The starting design is a nanobody, a single-domain antibody fragment, placed against guided entry of tail-anchored proteins factor 1, a protein that helps insert tail-anchored proteins into the endoplasmic reticulum membrane. All structures here are computed models, and each verdict on binding is a calculated prediction, not a measurement.

Target sequence: LSRVFQKDADQETEMRTEIQNMKMELSTVSMMDEFARYARLERKINKMTDQLKTLGKKCKHVQQDCR

Starting design: QVQLQESGGGLVQPGGSLRLSCAASGDTSNVYAMGWYRQAPGHQRELVAVKLITGTIGYTESVKGRFTISRDNARKMVYLQMNSLKPEDTAVYYCNAQSFYDEGGEEIAEDYWGQGTQVTVSS

In silico complex, binder last:
Amino acid sequence: LSRVFQKDADQETEMRTEIQNMKMELSTVSMMDEFARYARLERKINKMTDQLKTLGKKCKHVQQDCR
Amino acid sequence: QVQLQESGGGLVQPGGSLRLSCAASGDTSNVYAMGWYRQAPGHQRELVAVKLITGTIGYTESVKGRFTISRDNARKMVYLQMNSLKPEDTAVYYCNAQSFYDEGGEEIAEDYWGQGTQVTVSS
Repeated sequence: LSRVFQKDADQETEMRTEIQNMKMELSTVSMMDEFARYARLERKINKMTDQLKTLGKKCKHVQQDCR
Repeated sequence: QVQLQESGGGLVQPGGSLRLSCAASGDTSNVYAMGWYRQAPGHQRELVAVKLITGTIGYTESVKGRFTISRDNARKMVYLQMNSLKPEDTAVYYCNAQSFYDEGGEEIAEDYWGQGTQVTVSS
């Protein structure tokens, strides 16, 4: 496997783990009591999820033909 | 800059209903959440209802089942339908917009507020 492919796959795994950790944290935050903290964390999760979708598309392209 | 204008407040008997409206204008591109706060005399302003652009909705416990927040994206309007009103709901209600944007790798948060609309629930 190329270094580029392996780096992208490792990055994808790290991002999935971080997203899950942030989702766990979000579940403990009261939105009505800590709105700013809740909103910032939710926004960060969504940004990283979008980044992950971009990375996943890149990984599929390198590994297999795009459909 | 976001400008917010509330309307729909007034005097109502216990058990009555009111619908508050909030019109947003200006640059709303970074608005992440819109909602309603209220402040009664001698109390701190409290978050009542909020709707995030993700669809997440929150209500303070004392209004659950009685108040409903909704949004008309085409008209840049946010609403608070208030049913089964109680004297304890008497307050000035403020529309709020929370914006987030990124600058230089840092997240910047800004709040925008309307001038408020009085809701009075009394017999």

Residues are numbered sequentially along each chain. The binder sits on a helical stretch of the target from F35 to K47 and on the loop residues M31 and M32 just before it. Its L47, V50, L52 and A33 lie against the target's greasy end, around M31, M32 and F35. Y32, T54 and T56 reach the target's E42. In CDR3, F100 packs on the target's A39, R40 and R43, while D102 and E107 form salt bridges with its basic residues. Each variant below is compared with the template, the best design so far, and replaces it only if predicted to be better.

## Variant G58I

Problem: G58 is a small CDR2 residue at the edge of the interface. What happens when the swap G58I gives it a bulky, greasy side chain?

Solution: The variant is predicted to bind much more weakly, and the template stays. G58 only grazes the target's M31 and M32, and with I58 the model no longer settles on a reliable placement. The added bulk may not fit here.

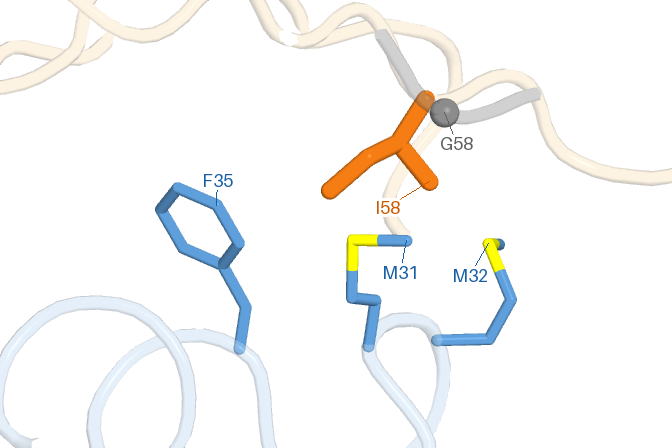
G58I in close-up, with the old side chain gray, the new one orange and the target's M31, M32 and F35 blue. Each close-up shows one of several predicted models, with close polar atoms joined by dashes; a bond that most other predictions lack is treated as absent in the text.

## Variant T56Y + E107S

Problem: One swap, T56Y, enlarges a CDR2 side chain; the other, E107S, shortens a charged one in CDR3. How does the pair fare?

Solution: It is strongly disfavored by the calculation, so neither swap is kept. T56 packs on the target's M31 and hydrogen-bonds to E42; E107 packs on R40 and forms salt bridges with R40 and R43. No dependable pose remains to show what replaces these. Serine's lack of charge may contribute, but the swaps are not separated.

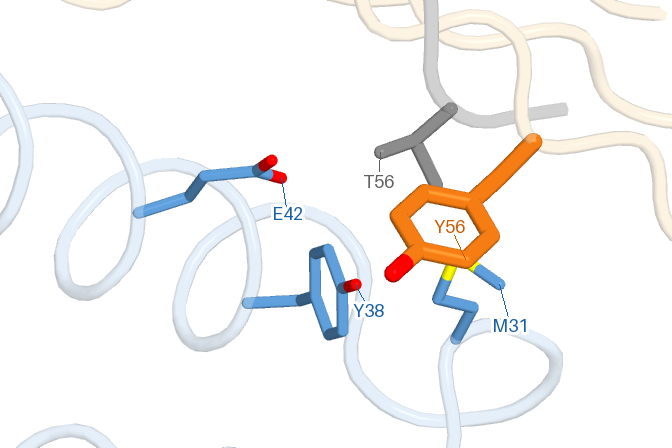
T56Y in close-up, with the target's M31, Y38 and E42.

## Variant T54N

Problem: Can asparagine stand in for threonine at CDR2 position 54?

Solution: By the model, the variant is about as likely to bind as the template, which is retained. T54 both packs on and hydrogen-bonds to the target's E42. N54 keeps the hydrogen bond but not the packing, and a shared polar character probably explains why so little changes.

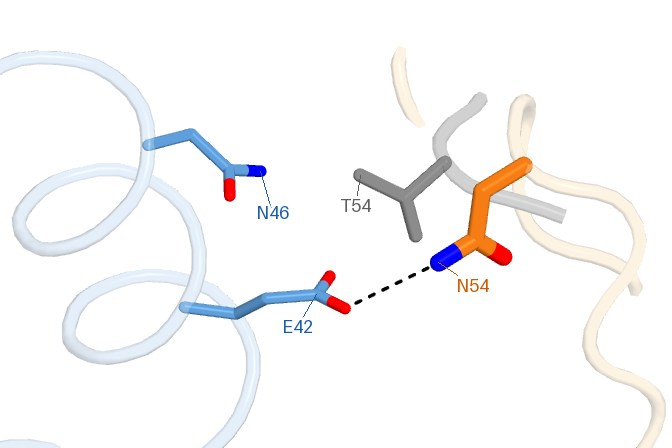
T54N in close-up, with the target's E42 and N46.

## Variant I57V

Problem: I57, also in CDR2, is trimmed slightly by I57V. Does the smaller side chain matter?

Solution: Predicted affinity is essentially unchanged, and I57 remains in the template. Both side chains make only slight contact with the target's M31. Valine is hydrophobic like isoleucine, which fits the flat result.

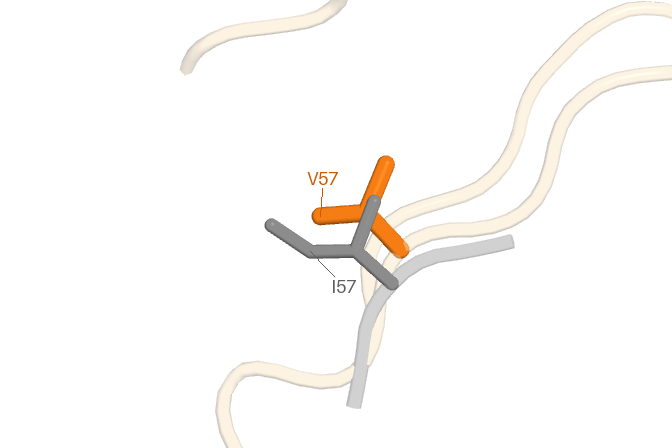
I57V in close-up, with no target residue near enough to be drawn.

## Variant G58K

Problem: Position 58 is tried again, now with a long, positively charged side chain. Does G58K suit it?

Solution: The swap is expected to reduce affinity severely, and G58 stays. The glycine's faint contact with the target's M31 and M32 gives way to a model without a trustworthy arrangement. Lysine and isoleucine differ in charge but both are far larger than glycine, so size is the likelier difficulty.

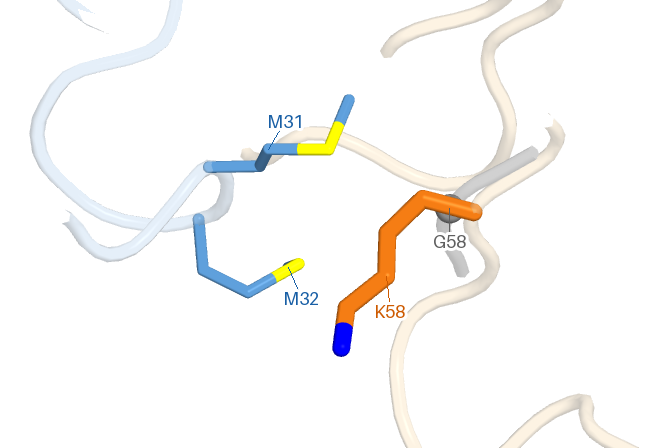
G58K in close-up, with the target's M31 and M32.

## Variant Y32K + T54K

Problem: Two lysines arrive together, Y32K in CDR1 and T54K in CDR2. Can they replace a tyrosine and a threonine?

Solution: The calculation ranks this variant far below the template, which is unchanged. Y32 packs on the target's A39 and R43, and hydrogen-bonds to E42 and to the backbone of R43; T54 also contacts E42. With both lysines, the predicted pose is too uncertain to read. Losing the tyrosine ring may hurt, though this pair cannot show which swap matters more.

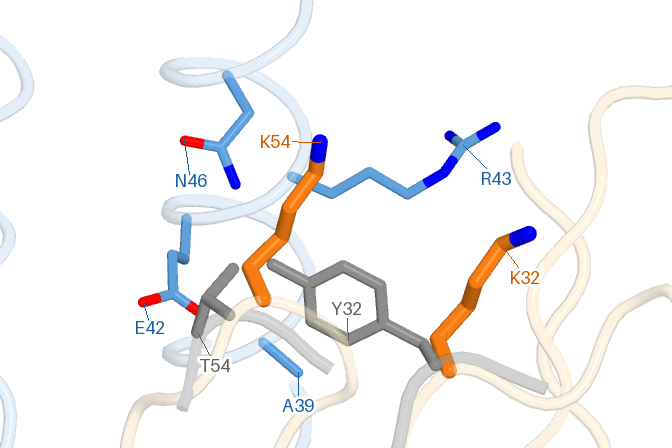
Y32K and T54K in close-up, with the target's A39, E42, R43 and N46.

## Variant T54P + I57L

Problem: T54P puts proline in CDR2, while I57L exchanges one greasy residue for another. Where does that leave the binder?

Solution: It is predicted to bind more weakly, a plain loss, and neither swap is adopted. T54's packing and hydrogen bond to the target's E42 shrink to light touches on E42 and N46. L57 still just brushes M31, and the binder's L52 gains A39 but loses M31. Proline's side chain cannot hydrogen-bond, a plausible part of the cost.

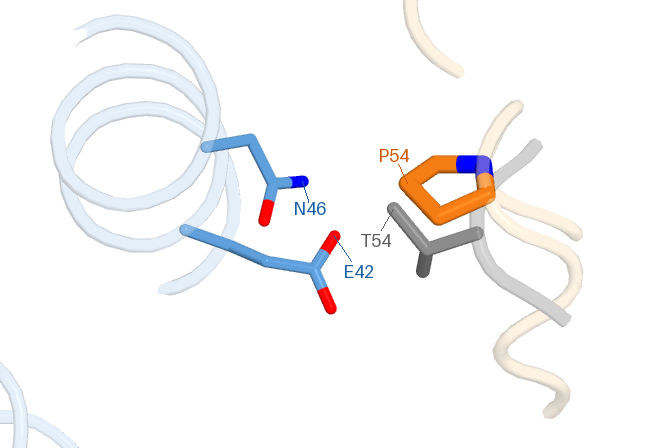
T54P in close-up, with the target's E42 and N46.

## Variant T56D

Problem: T56D brings a negative charge to CDR2. Is that acceptable here?

Solution: The model sees no real difference in binding, and T56 is kept. The contacts do not explain this. T56's packing on the target's M31 and its hydrogen bond to E42 disappear, D56 lies near the like-charged E42, and the neighboring T54 loses its own hydrogen bond to E42.

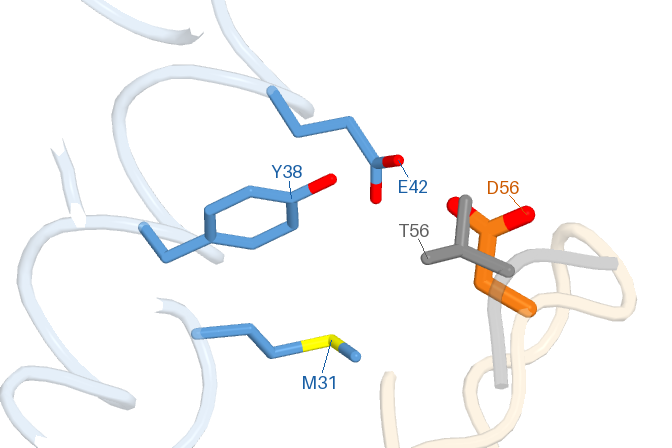
T56D in close-up, with the target's M31, Y38 and E42.

## Variant T54M + G58A

Problem: In CDR2, T54M swaps a polar side chain for a greasy one and G58A adds the smallest possible side chain after glycine. What do they do together?

Solution: This variant is much less likely to bind, by the model, and the template carries on. T54 packs on and hydrogen-bonds to the target's E42, while G58 barely meets M31 and M32. The prediction offers no confident replacement contacts. Methionine cannot offer threonine's hydrogen bond, which may matter, but the alanine could be equally involved.

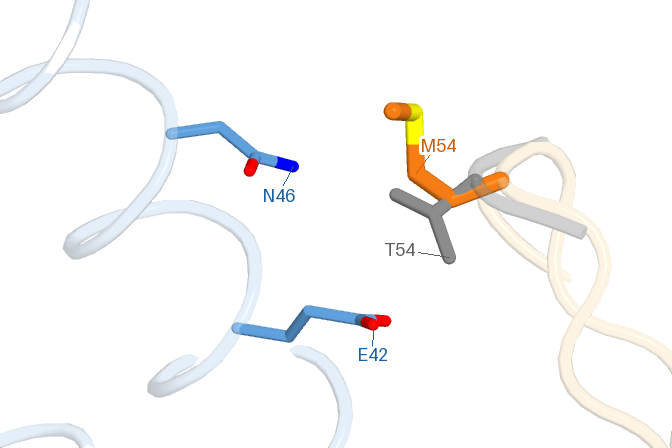
T54M in close-up, with the target's E42 and N46.

## Variant Y32R

Problem: Y32R is tested alone in CDR1. Can arginine do the tyrosine's work?

Solution: A large drop in affinity is expected, and Y32 remains. The tyrosine packs on the target's A39 and R43 and hydrogen-bonds to E42 and to the backbone of R43. With R32 the model loses its grip on the pose. Since this is a single swap, the loss belongs to position 32, probably for want of an aromatic ring.

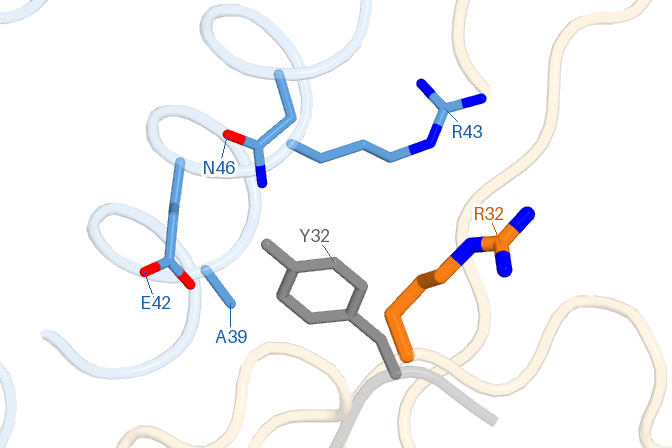
Y32R in close-up, with the target's A39, E42, R43 and N46.

## Variant A33S + F100M

Problem: A33S makes a small CDR1 residue polar, and F100M replaces a CDR3 ring with a flexible greasy chain. How does the template compare?

Solution: The variant is predicted to bind more tightly, a plain gain, so S33 and M100 both enter the template. S33 still packs on the target's F35, and M100 still packs on A39, R40 and R43. Elsewhere, L52 loses its packing on M31 and Q98 its packing on F35, so the contacts do not account for the improvement.

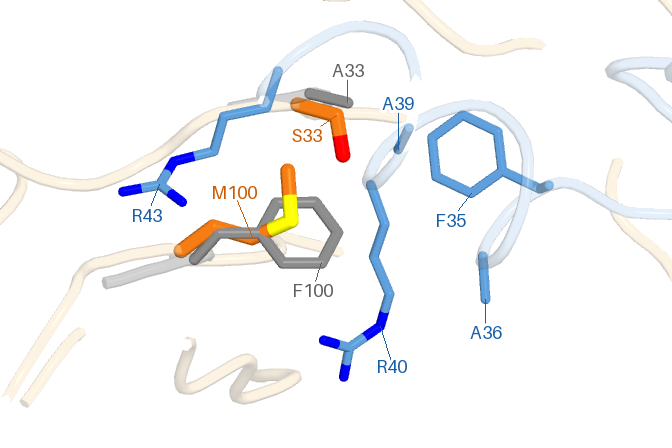
A33S and F100M in close-up, with the target's F35, A36, A39, R40 and R43.

## Variant Y32D + S33M + V50L + Q98I

Problem: Four swaps span all three CDRs: Y32D and S33M in CDR1, V50L in CDR2 and Q98I in CDR3. Does the new template tolerate them?

Solution: No; they are heavily disfavored by the calculation, and none is carried forward. Y32 holds the target's A39, E42 and R43, S33 and V50 pack on F35, and Q98 lightly touches F35 and A39. The altered interface cannot be placed reliably. Loss of the tyrosine ring is again a possible factor, among four.

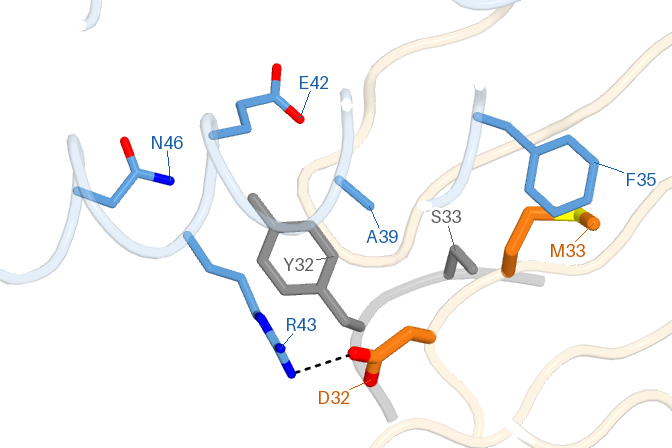
Y32D and S33M in close-up, with the target's F35, A39, E42, R43 and N46.

## Variant Y59W

Problem: Y59W trades one aromatic residue for a larger one in CDR2. Is there room to benefit?

Solution: The swap is expected to reduce affinity, clearly though not drastically, and Y59 stays. Both side chains only skim the target's M32, and L52 even regains its packing on M31. Nothing in these contacts explains the loss.

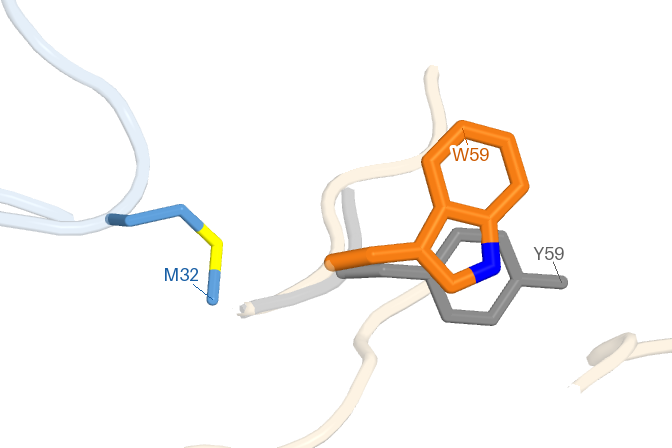
Y59W in close-up, with the target's M32.

## Variant S33V + Y59P + Y101N + E107Q

Problem: S33V alters CDR1, Y59P alters CDR2, and Y101N and E107Q alter CDR3. What does the combination do?

Solution: It is predicted to bind far more weakly, leaving the template as it was. S33 packs on the target's F35, Y59 and Y101 make slight contact with M32 and R43, and E107 forms salt bridges with R40 and R43. None of the four has a dependable new position. Glutamine is uncharged, so losing those salt bridges may contribute, but blame cannot be divided.

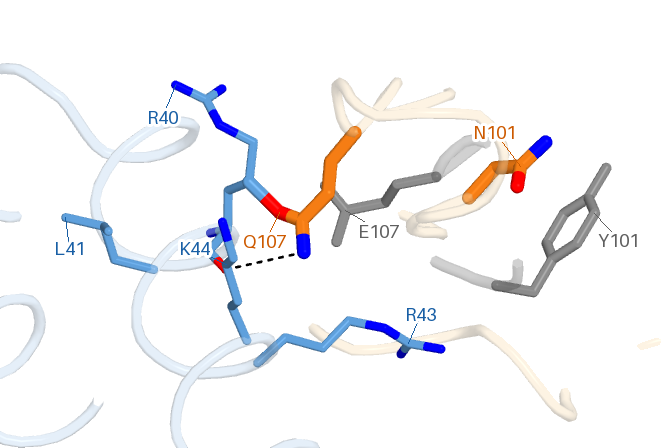
Y101N and E107Q in close-up, with the target's R40, L41, R43 and K44.

## Variant L52F + Y59R + D102Y + A109V

Problem: Here L52F and Y59R change CDR2, while D102Y and A109V change CDR3. Can the interface absorb all four?

Solution: By the model, this variant is far less likely to bind, and all four swaps are dropped. L52 packs on the target's F35 and Y38, D102 forms salt bridges with R43 and K47, and Y59 and A109 lightly touch M32 and R40. The new pose is too doubtful to interpret. Removing D102's negative charge may be one cause.

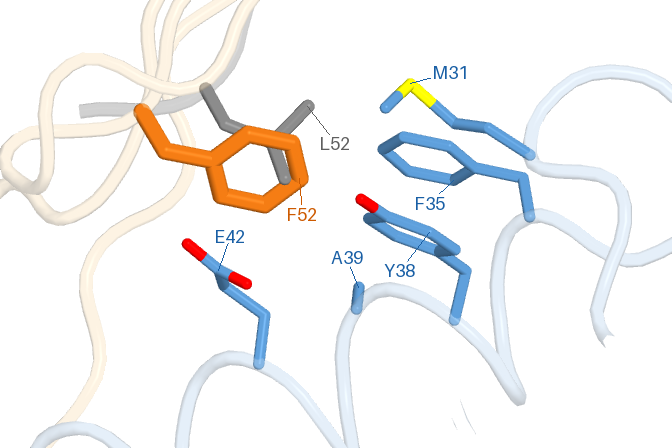
L52F in close-up, with the target's M31, F35, Y38, A39 and E42.

## Variant Q98F

Problem: Q98F replaces a polar CDR3 side chain with an aromatic one. Does this spot favor it?

Solution: Yes, the swap is favored by the calculation by a plain margin, and F98 joins the template. Q98 merely touches the target's F35 and A39; F98 packs on F35, A36 and A39. L52 packs on M31 again, although Y32 loses its hydrogen bond to the backbone of R43. A large hydrophobic ring likely suits this greasy patch better.

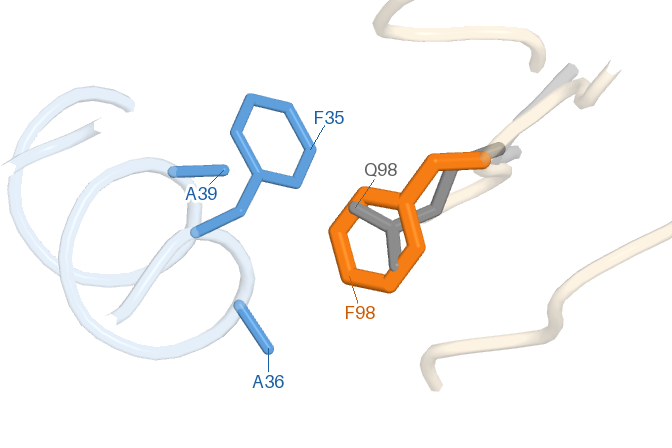
Q98F in close-up, with the target's F35, A36 and A39.

## Variant M100E

Problem: M100 lies near two target arginines. Would the negative charge of M100E be an advantage?

Solution: The model says otherwise: predicted affinity falls steeply, and M100 is retained. E100 still packs on the target's A39 and R43 but loses R40. Y32 gives up R43 for F35, and T54 loses both its packing and its hydrogen bond to E42. The position probably needs a hydrophobic side chain more than a charge.

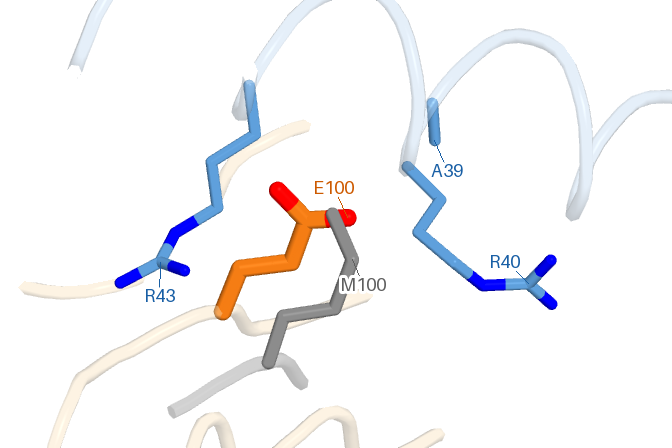
M100E in close-up, with the target's A39, R40 and R43.

## Variant E103D + E106R

Problem: E103D keeps a negative charge in CDR3, while E106R reverses one. Does either change register?

Solution: The pair is predicted to bind about as well as the template, which keeps both glutamates. None of these side chains, old or new, has a steady contact with the target, which fits the neutral result.

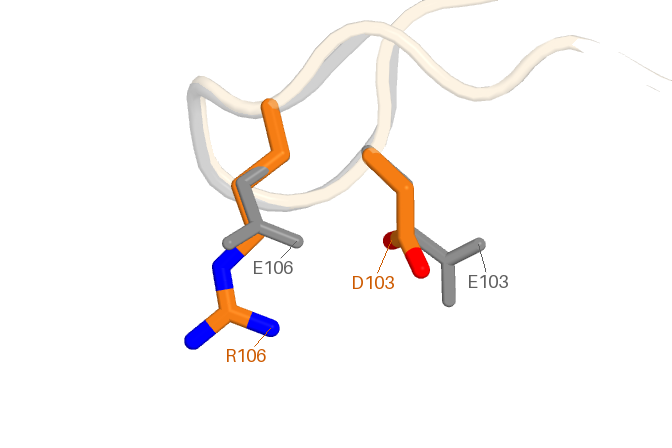
E103D and E106R in close-up, with no target residue near enough to be drawn.

## Variant S33A + T56R + M100L + E106R

Problem: S33A restores the original CDR1 alanine, T56R lengthens and charges a CDR2 residue, and M100L and E106R change CDR3. What is the net effect?

Solution: The combination is expected to enhance affinity, plainly, and all four swaps are carried into the template. A33 still packs on the target's F35, and L100 on A39, R40 and R43; R106 has no steady contact. R56 keeps the packing on M31, adds packing and a hydrogen bond with Y38, and forms a salt bridge with E42. That charge pairing is a likely contributor, but the gain is shared among four swaps.

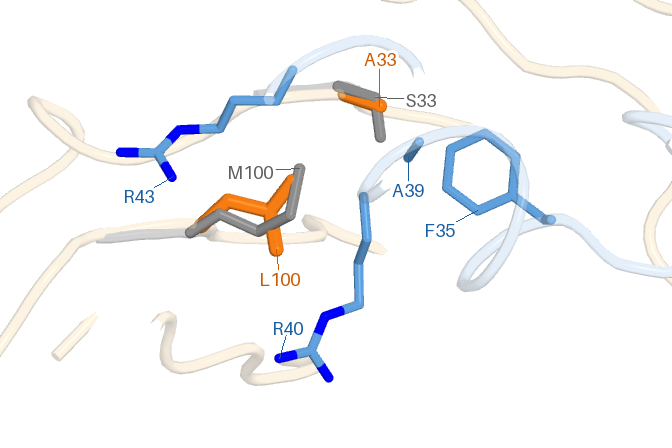
S33A and M100L in close-up, with the target's F35, A39, R40 and R43.

## The final design

The last template is the best design overall, and is predicted to bind far more tightly than the start. It differs from it by T56R, Q98F, F100L and E106R.

Final design: QVQLQESGGGLVQPGGSLRLSCAASGDTSNVYAMGWYRQAPGHQRELVAVKLITGRIGYTESVKGRFTISRDNARKMVYLQMNSLKPEDTAVYYCNAFSLYDEGGREIAEDYWGQGTQVTVSS

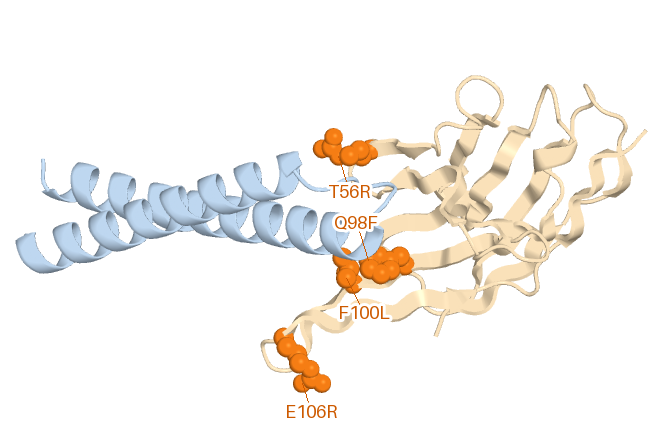
The whole final complex, with the target pale blue, the binder pale orange and the side chains that differ from the start as orange spheres.

## What this target wants

The predictions favor a greasy center flanked by matched charges. Around the target's M31, M32 and F35, the final design uses L47, V50, L52 and a small residue at 33, where alanine and serine both appear in improved designs. Position 98 favors phenylalanine over glutamine. Position 100 accepts phenylalanine, methionine or leucine, but glutamate there is costly.

Y32 looks hard to replace: arginine alone brings a large predicted loss, and lysine and aspartate fail in combinations. For the target's E42, polar threonine or asparagine serves at 54, and arginine at 56 offers a salt bridge, although its own benefit is not isolated. For the target's R40, R43 and K47, keeping the acids D102 and E107 is prudent; every variant that removes one fares far worse, but always alongside other swaps.

G58 is best left alone, since isoleucine and lysine each fail there singly. Tryptophan at 59 is also disfavored, for reasons the contacts do not show. Positions 103 and 106, which have no steady contact, appear to matter little.